Mutating a minibinder against the sigma factor SigR

The target is SigR from Eubacteriales, an ECF sigma factor, one of the proteins that direct bacterial RNA polymerase to particular promoters. The site is mostly helical, with hydrophobic patches bordered by charged side chains.

The target sequence, possibly one domain of the protein, is: MEEFMRCYEKIYPQMYRTALFYLQNRQEAEDAVQDAALAAYEKFYQLKEKDKFGPWIMRILANRCKKRMQTWFRREEDIEEISPEQERILSKETDFAMASAVKQVFGELEEEERFIVAFSVLGGYTGEEIADMLNMNHSTIRSKYRRALQKMKKKLEV

The starting binder, 69 residues long, is: SEEAEEELEEAFEESEEAGAEIMILVVSDFDEDDDDFGPPDEVREEIAEMIEEPDEEFPAAYEKYLRSQ

The two are predicted to dock like this:
Amino acid sequence: MEEFMRCYEKIYPQMYRTALFYLQNRQEAEDAVQDAALAAYEKFYQLKEKDKFGPWIMRILANRCKKRMQTWFRREEDIEEISPEQERILSKETDFAMASAVKQVFGELEEEERFIVAFSVLGGYTGEEIADMLNMNHSTIRSKYRRALQKMKKKLEV
Amino acid sequence: SEEAEEELEEAFEESEEAGAEIMILVVSDFDEDDDDFGPPDEVREEIAEMIEEPDEEFPAAYEKYLRSQ
Repeated sequence: MEEFMRCYEKIYPQMYRTALFYLQNRQEAEDAVQDAALAAYEKFYQLKEKDKFGPWIMRILANRCKKRMQTWFRREEDIEEISPEQERILSKETDFAMASAVKQVFGELEEEERFIVAFSVLGGYTGEEIADMLNMNHSTIRSKYRRALQKMKKKLEV
Repeated sequence: SEEAEEELEEAFEESEEAGAEIMILVVSDFDEDDDDFGPPDEVREEIAEMIEEPDEEFPAAYEKYLRSQ
């Protein structure tokens, strides 16, 4: 129990960030992380290599995030958003405004693109792992990943 | 309890900023001529260090919030 919490506390920020960028909703991201943590806790005794805790729990998270997106109507209006006018003002004011702009642009990606980018970049997954999870060809995953980054780069003008 | 909620909100904001910072790094470094999936190895290592670096503030704020419910 105490060992699980030490491992979990170290990975929790990564889990939250990955889920947040994919689900685009703080409450849904937190629910997904807690659900994954509960599932992982119940199976923790099966994990023989503790240095594999991170990749192990992240896979549980990815499965739970994907399931949540499938059971929702996919267009959740409860997503917290900044209006385009507020986005422009906010992005000029602070370093926090840049983080909001990135999150906004990321939310404009297709759901599948968000999964690929969020779980590869923030979740640490390889293209092969993502292809396996989505039951898609690796070349298709790579193409979608590159296209998503091109969209983001153009919109963020970096 | 109000203090716990404020600390948790700040922790969420910092975590979101870290995620955005990682994303900016990847997008800015994106090379359209590179056929590989994901960022180059050097960028992947930098991301891994940013992710693996413990964020002691966030877990503590989260536990404080849960206890205050």

The binder meets SigR with two helices and the acidic loop between them. All structures and binding effects here come from computation, not measurement.

Trial 1 makes F12Y and F37V, and predicted binding surpasses that of the starting design. Binder Y12 keeps the contact with target Y16, reaches R26 and E30, and hydrogen-bonds to the target's own Y12. The smaller binder V37 gives up target I116, S120 and T126, while the neighboring backbone gains a hydrogen bond to target Y145. Either mutation could be responsible, and both are carried forward.

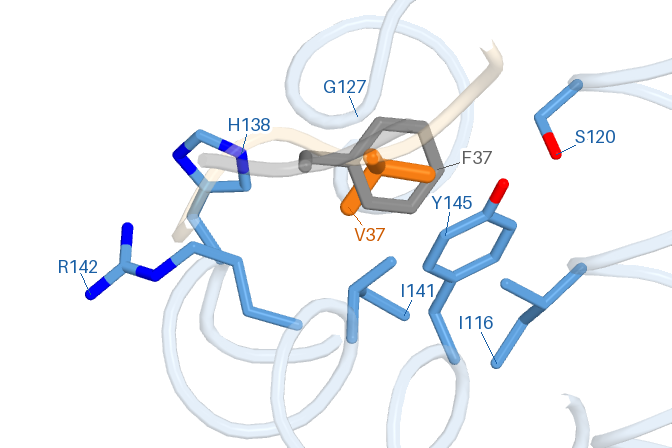
F37V near target S120, I141 and Y145, with the old side chain gray, the new one orange and target residues blue. Throughout, dashed lines are the polar contacts of just the one model drawn; a bond that most other predictions lack is treated as absent in the text.

Trial 2 puts F30D on the binder, and computed affinity falls far below the running best. The phenylalanine lies against target R146, L149 and Q150, whereas the variant cannot be placed reliably. A short carboxylate is probably a poor substitute for a ring covering leucine and the aliphatic part of arginine.

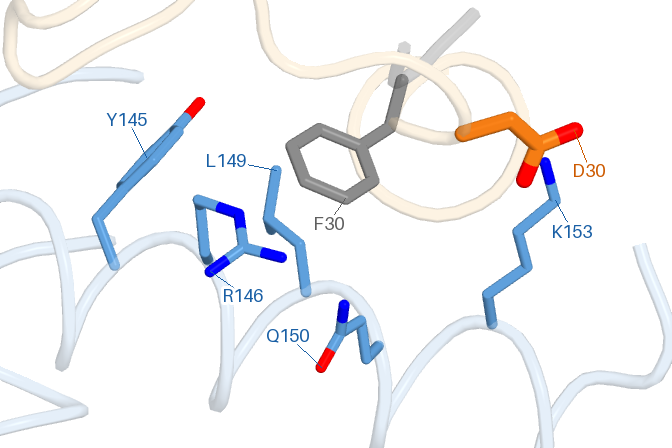
F30D, overlaid on the earlier design's pose, with target R146, L149 and Q150.

After P59K in trial 3, the binder is expected to show a large gain in affinity over the running best. Proline touches target E9, and lysine extends that contact to K10 and P13. Removing a proline may steady the second helix, and a positive charge may suit target E9, although no salt bridge appears. K59 is kept.

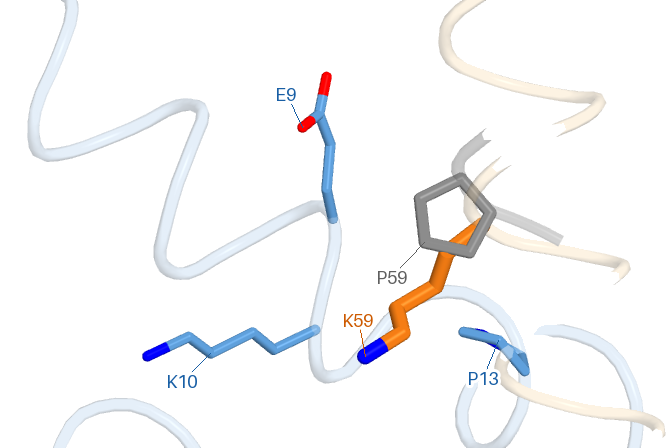
P59K beside target E9, K10 and P13.

Trial 4 combines S15F, G19N, E21K and I51V, and modelled binding exceeds that of the running best. Binder F15 trades serine's hydrogen bond to target R17 for packing across P13, Y16 and R17. Binder N19 bonds to the backbone of target R17 and touches F21, both of which glycine only grazed. Binder K21 reaches target M98, and position 51 stays on target R17. Fuller coverage plausibly helps, and all four mutations go forward without individual credit.

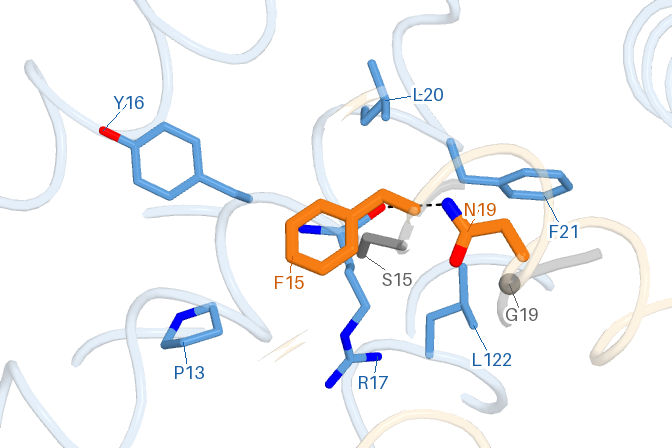
S15F and G19N with target P13, Y16, R17 and F21.

Trial 5 places E13H on the binder, and predicted affinity roughly matches the running best. Glutamate rests on target Q86 and I89, while histidine finds no lasting partner, so that contact seems dispensable. A tie leaves the running best unchanged.

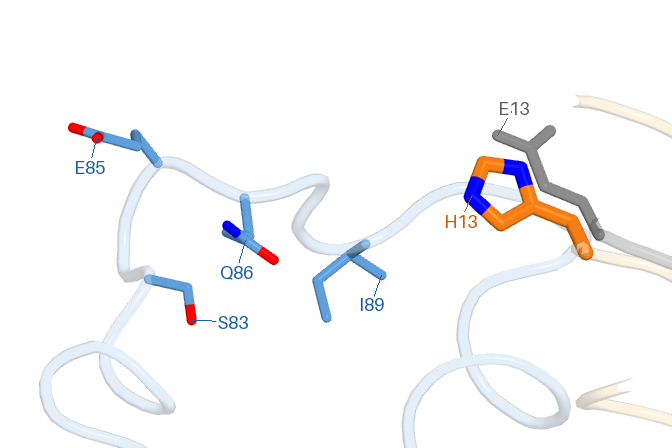
E13H near target E85, Q86 and I89.

After E17K and V37L in trial 6, the binder is expected to be about level with the running best. Position 17 leaves target L90 and touches D95, no longer carrying a like charge. Binder L37 covers the same residues as valine, but the loop's hydrogen bond to target Y145 goes. These effects may be small, or may cancel.

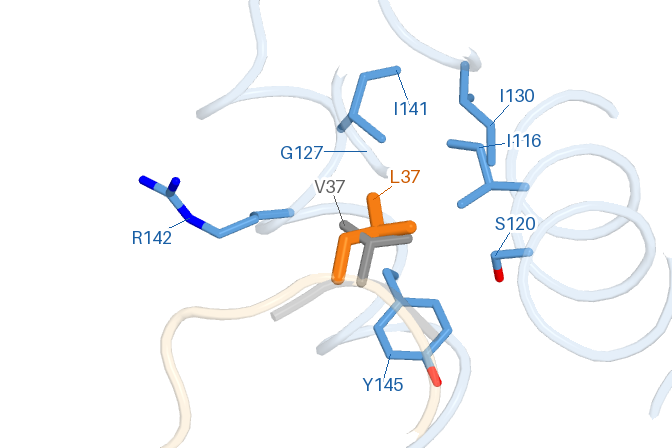
V37L among target G127, I141, R142 and Y145.

Trial 7 makes E13K, M23Q, F30M and F58I, and predicted binding trails the running best by a wide margin. Binder Q23 loses target V117, V121 and L122, a hydrophobic surface ill suited to an amide. Binder M30 loses target R146, binder I58 loses target Y16, and position 13 disengages. Packing thins in several places, so the blame cannot be assigned to one.

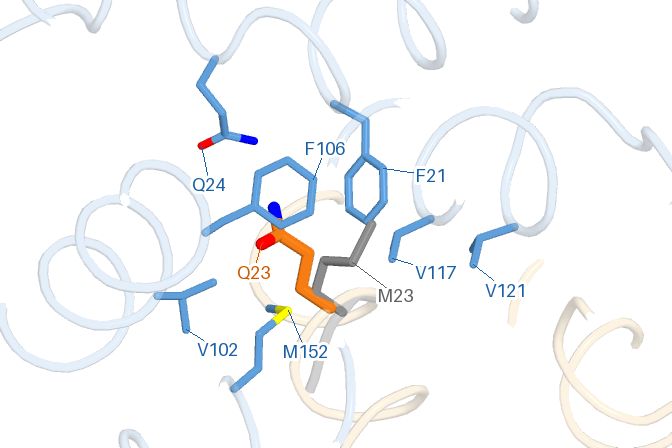
M23Q with target F21, V102, V117 and V121.

Trial 8 puts E13R, D36N, G38K and F58D on the binder, and computed affinity drops sharply relative to the running best. Binder D58 abandons target Y12, P13 and Y16, and binder K38 loses glycine's backbone bond to target Y145. The other new side chains contribute little contact, and the pose shifts. Losing the ring at 58 is a plausible cause, as is restricting the loop at 38.

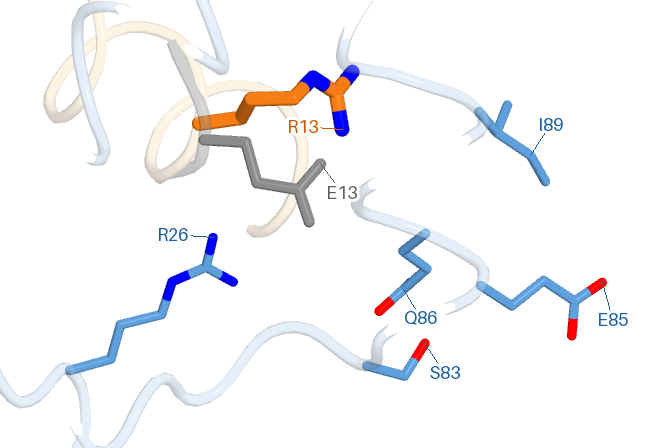
E13R near target R26, Q86 and I89.

After Y12F, E16K, V37F and R44K in trial 9, predicted affinity is about on a par with the running best. The binder loses hydrogen bonds to target E30, Q86, S120 and Y145 and its salt bridge to K103, while the restored ring at 37 spreads onto target I116, S120, T126 and I130. Extra packing may offset the polar losses. The residues introduced in trial 1 are evidently not indispensable.

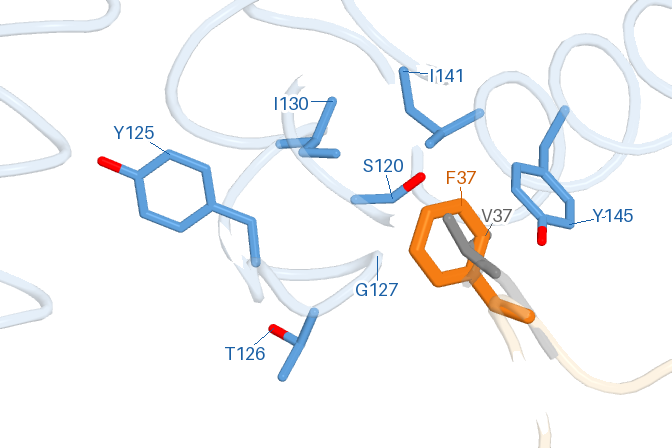
V37F among target S120, T126, I130 and Y145.

Trial 10 makes E63L, and modelled binding resembles that of the running best. Binder E63 sits near the like charge of target E9, and leucine removes that pairing without making a stable contact. The repulsion probably costs little.

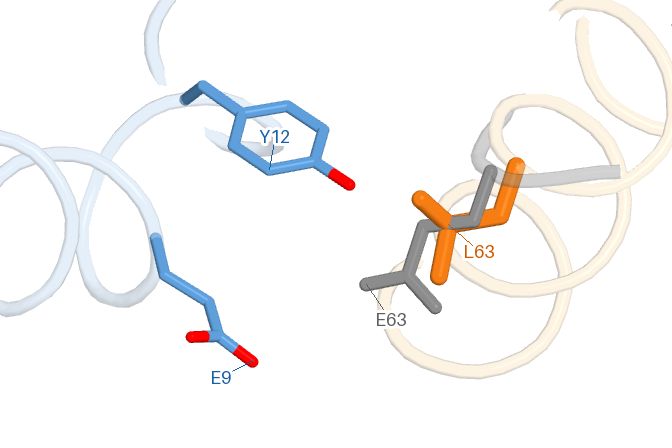
E63L beside target E9 and Y12.

Trial 11 places V27D and K59V on the binder, and predicted affinity decreases greatly against the running best. Binder D27 bonds to the backbone of target K153, but loses V158 and sets a charge against M152, where shedding water is likely costly. Binder V59 still touches target Y12 and P13 but lacks lysine's charge. Farther off, binder Y12 loses target L20 and E30. Either mutation could contribute.

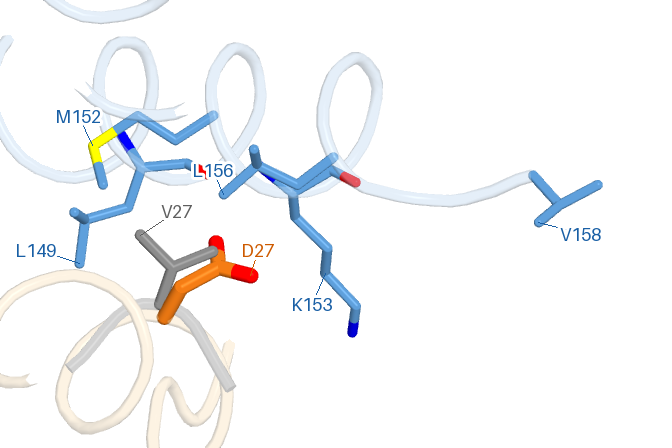
V27D with target M152, K153 and V158.

After Y12F, E16H, D34L and D55L in trial 12, the binder is expected to show a large loss in affinity relative to the running best. Binder F12 cannot hydrogen-bond to target E30, and positions 16 and 55 lose their salt bridges to target K103 and R17. Binder L34 finds no partner. Since trial 9 tolerates similar losses at 12 and 16, D55L is a suspect, though the accompanying mutations differ.

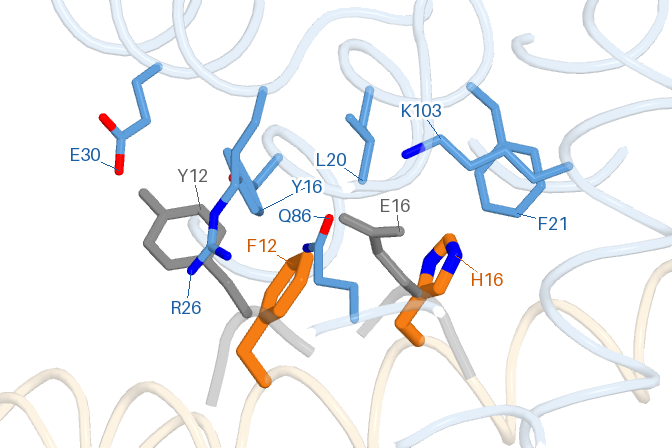
Y12F and E16H with target L20, F21, E30 and K103.

Trial 13 combines E9N, F30M, G38R and F58D, and computed binding falls far behind the running best. Binder N9 gains a hydrogen bond to target R26, but position 30 leaves target R146 and position 38 exchanges its bond to target Y145 for contact with T126. Binder D58 again disengages and the pose shifts, echoing trial 8, which also replaces both G38 and F58.

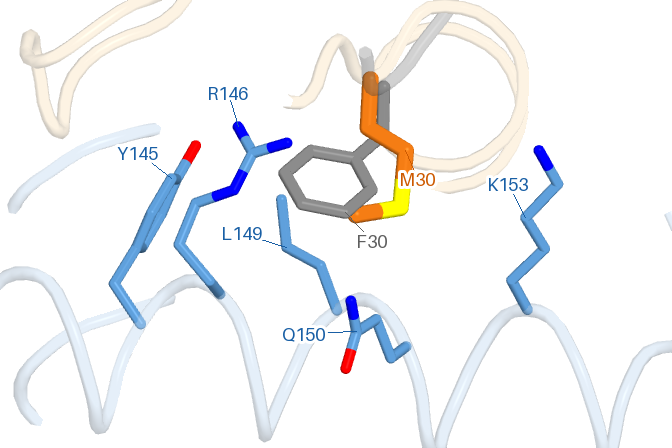
F30M against target R146, L149, Q150 and K153.

Trial 14 puts F15Q and V27F on the binder, and predicted affinity decreases relative to the running best. Binder Q15 only brushes target R17 and L20, giving up the ring's broad packing. Binder F27 keeps target M152 but swaps K153 and V158 for L149 and L156. The cost could come from lost coverage at 15, excess bulk at 27, or both.

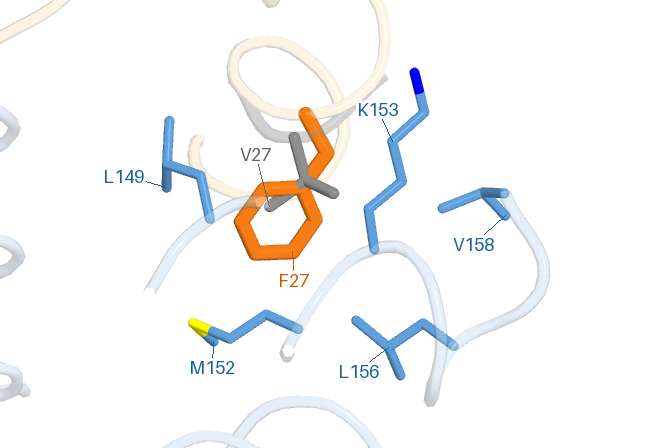
V27F with target L149, M152, L156 and V158.

After Y12F, E32D, V37F and K59A in trial 15, the binder is expected to lose affinity against the running best. Binder F12 loses target E30, and binder F37 again packs widely. The shorter binder D32 scarcely reaches target Q150, and binder A59 keeps target P13 but loses Y12. Both phenylalanines appear in the tie of trial 9, which points tentatively to the shortening at 32 or 59.

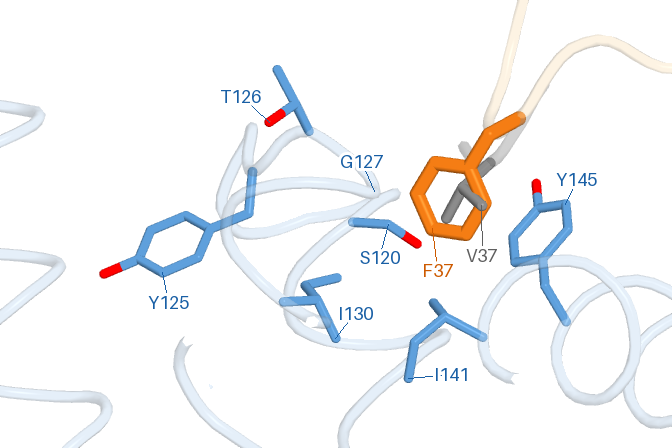
V37F beside target T126, G127, I130 and I141.

Trial 16 makes E32K, P39W, D55Q and F58V, and modelled binding lags far behind the running best. Binder V58 retains only target Y12, and binder Q55 forfeits the salt bridge to target R17. Position 32 loosens from target Q150, while tryptophan at 39 simply touches target V121, as proline does. A poorer fit along the second helix is a reasonable explanation, though not an isolated one.

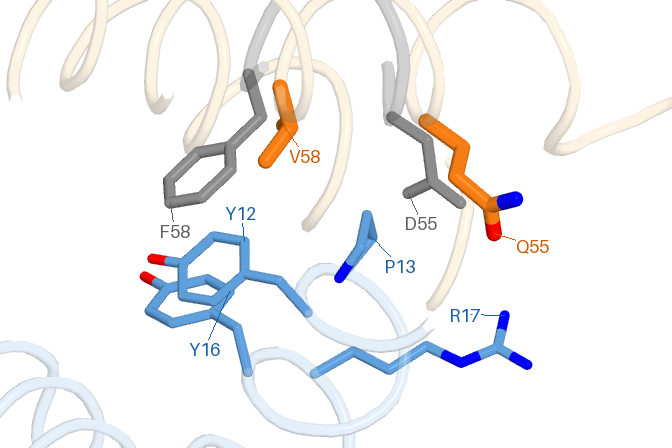
D55Q and F58V with target Y12, P13, Y16 and R17.

Trial 17 places F15I and E17K on the binder, and computed affinity approximately matches the running best. Binder I15 leaves target P13 and Y16 but packs against R17 and L20, and binder K17 again meets target D95. Set beside trial 14, this suggests that hydrophobic character may suffice at 15. The salt bridge from binder E16 to target K103 also lapses without evident net cost.

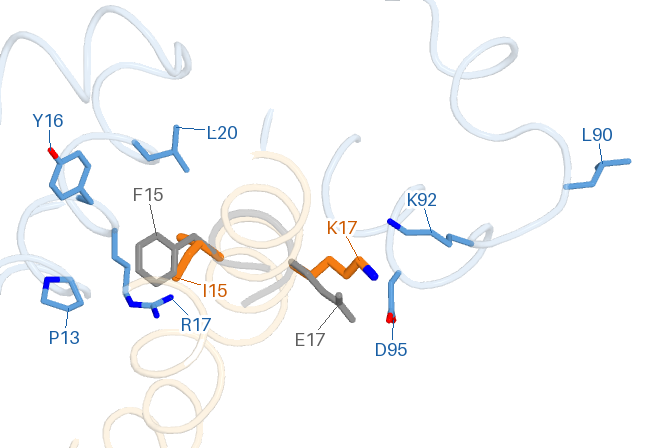
F15I and E17K near target R17, L20, L90 and D95.

After M23I, R44K, E56K and E57N in trial 18, the binder is predicted to show near parity with the running best. Binder I23 keeps target F21, V102 and V121 while losing V117 and L122, so another hydrophobic residue seems acceptable here. Binder K44 drops the hydrogen bond to the backbone of target S120, and positions 56 and 57 have no persistent contact before or after.

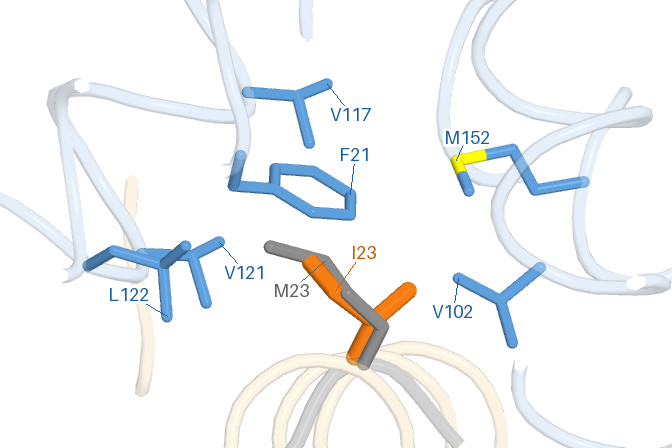
M23I among target F21, V102, V117 and V121.

The best design overall comes from trial 4 and carries F12Y, S15F, G19N, E21K, F37V, I51V and P59K. Its interface is confidently modelled, and its predicted binding is far better than the start's.

Its sequence is: SEEAEEELEEAYEEFEEANAKIMILVVSDFDEDDDDVGPPDEVREEIAEMVEEPDEEFKAAYEKYLRSQ

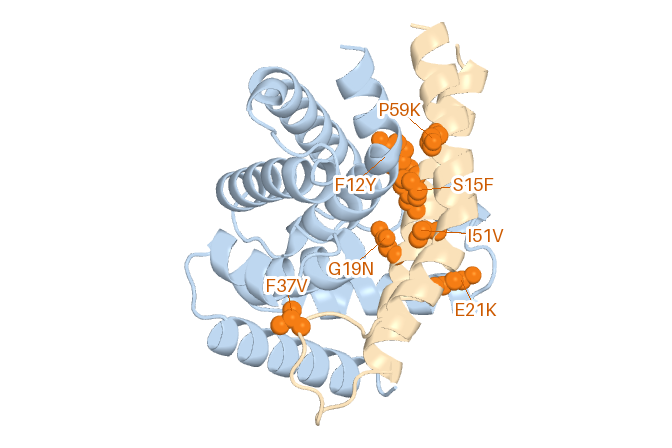
The whole final complex, with the target pale blue, the binder pale orange and side chains that differ from the start as orange spheres.

The predictions favor a binder that covers several hydrophobic patches on SigR at once. The clearest evidence, from single mutations, supports phenylalanine over aspartate at binder 30, against target R146 and L149, and lysine over proline at binder 59, beside target Y12 and P13. Combined mutations support an aromatic ring at binder 58 over target Y12, P13 and Y16, an acid at binder 55 facing target R17, and glycine at binder 38 beside target Y145.

Along the first helix, they favor hydrophobic side chains at binder 15, by target R17, and at binder 23, among target F21, V102 and V121, with a compact valine at binder 27 against target M152 and V158. Binder N19 and K21 add contacts whose separate worth is unknown. There appears to be room for tyrosine or phenylalanine at binder 12 and for hydrophobic residues of several sizes at 37, while the substitutions E13H and E63L make little difference.

What the predictions argue against most is an acid at binder 27, 30 or 58, a polar amide at 15 or 23, a smaller residue at 58, or loss of the charge at 55. Of these, only the acid at 30 is tested alone, so the rest remain inferences from mutations made together.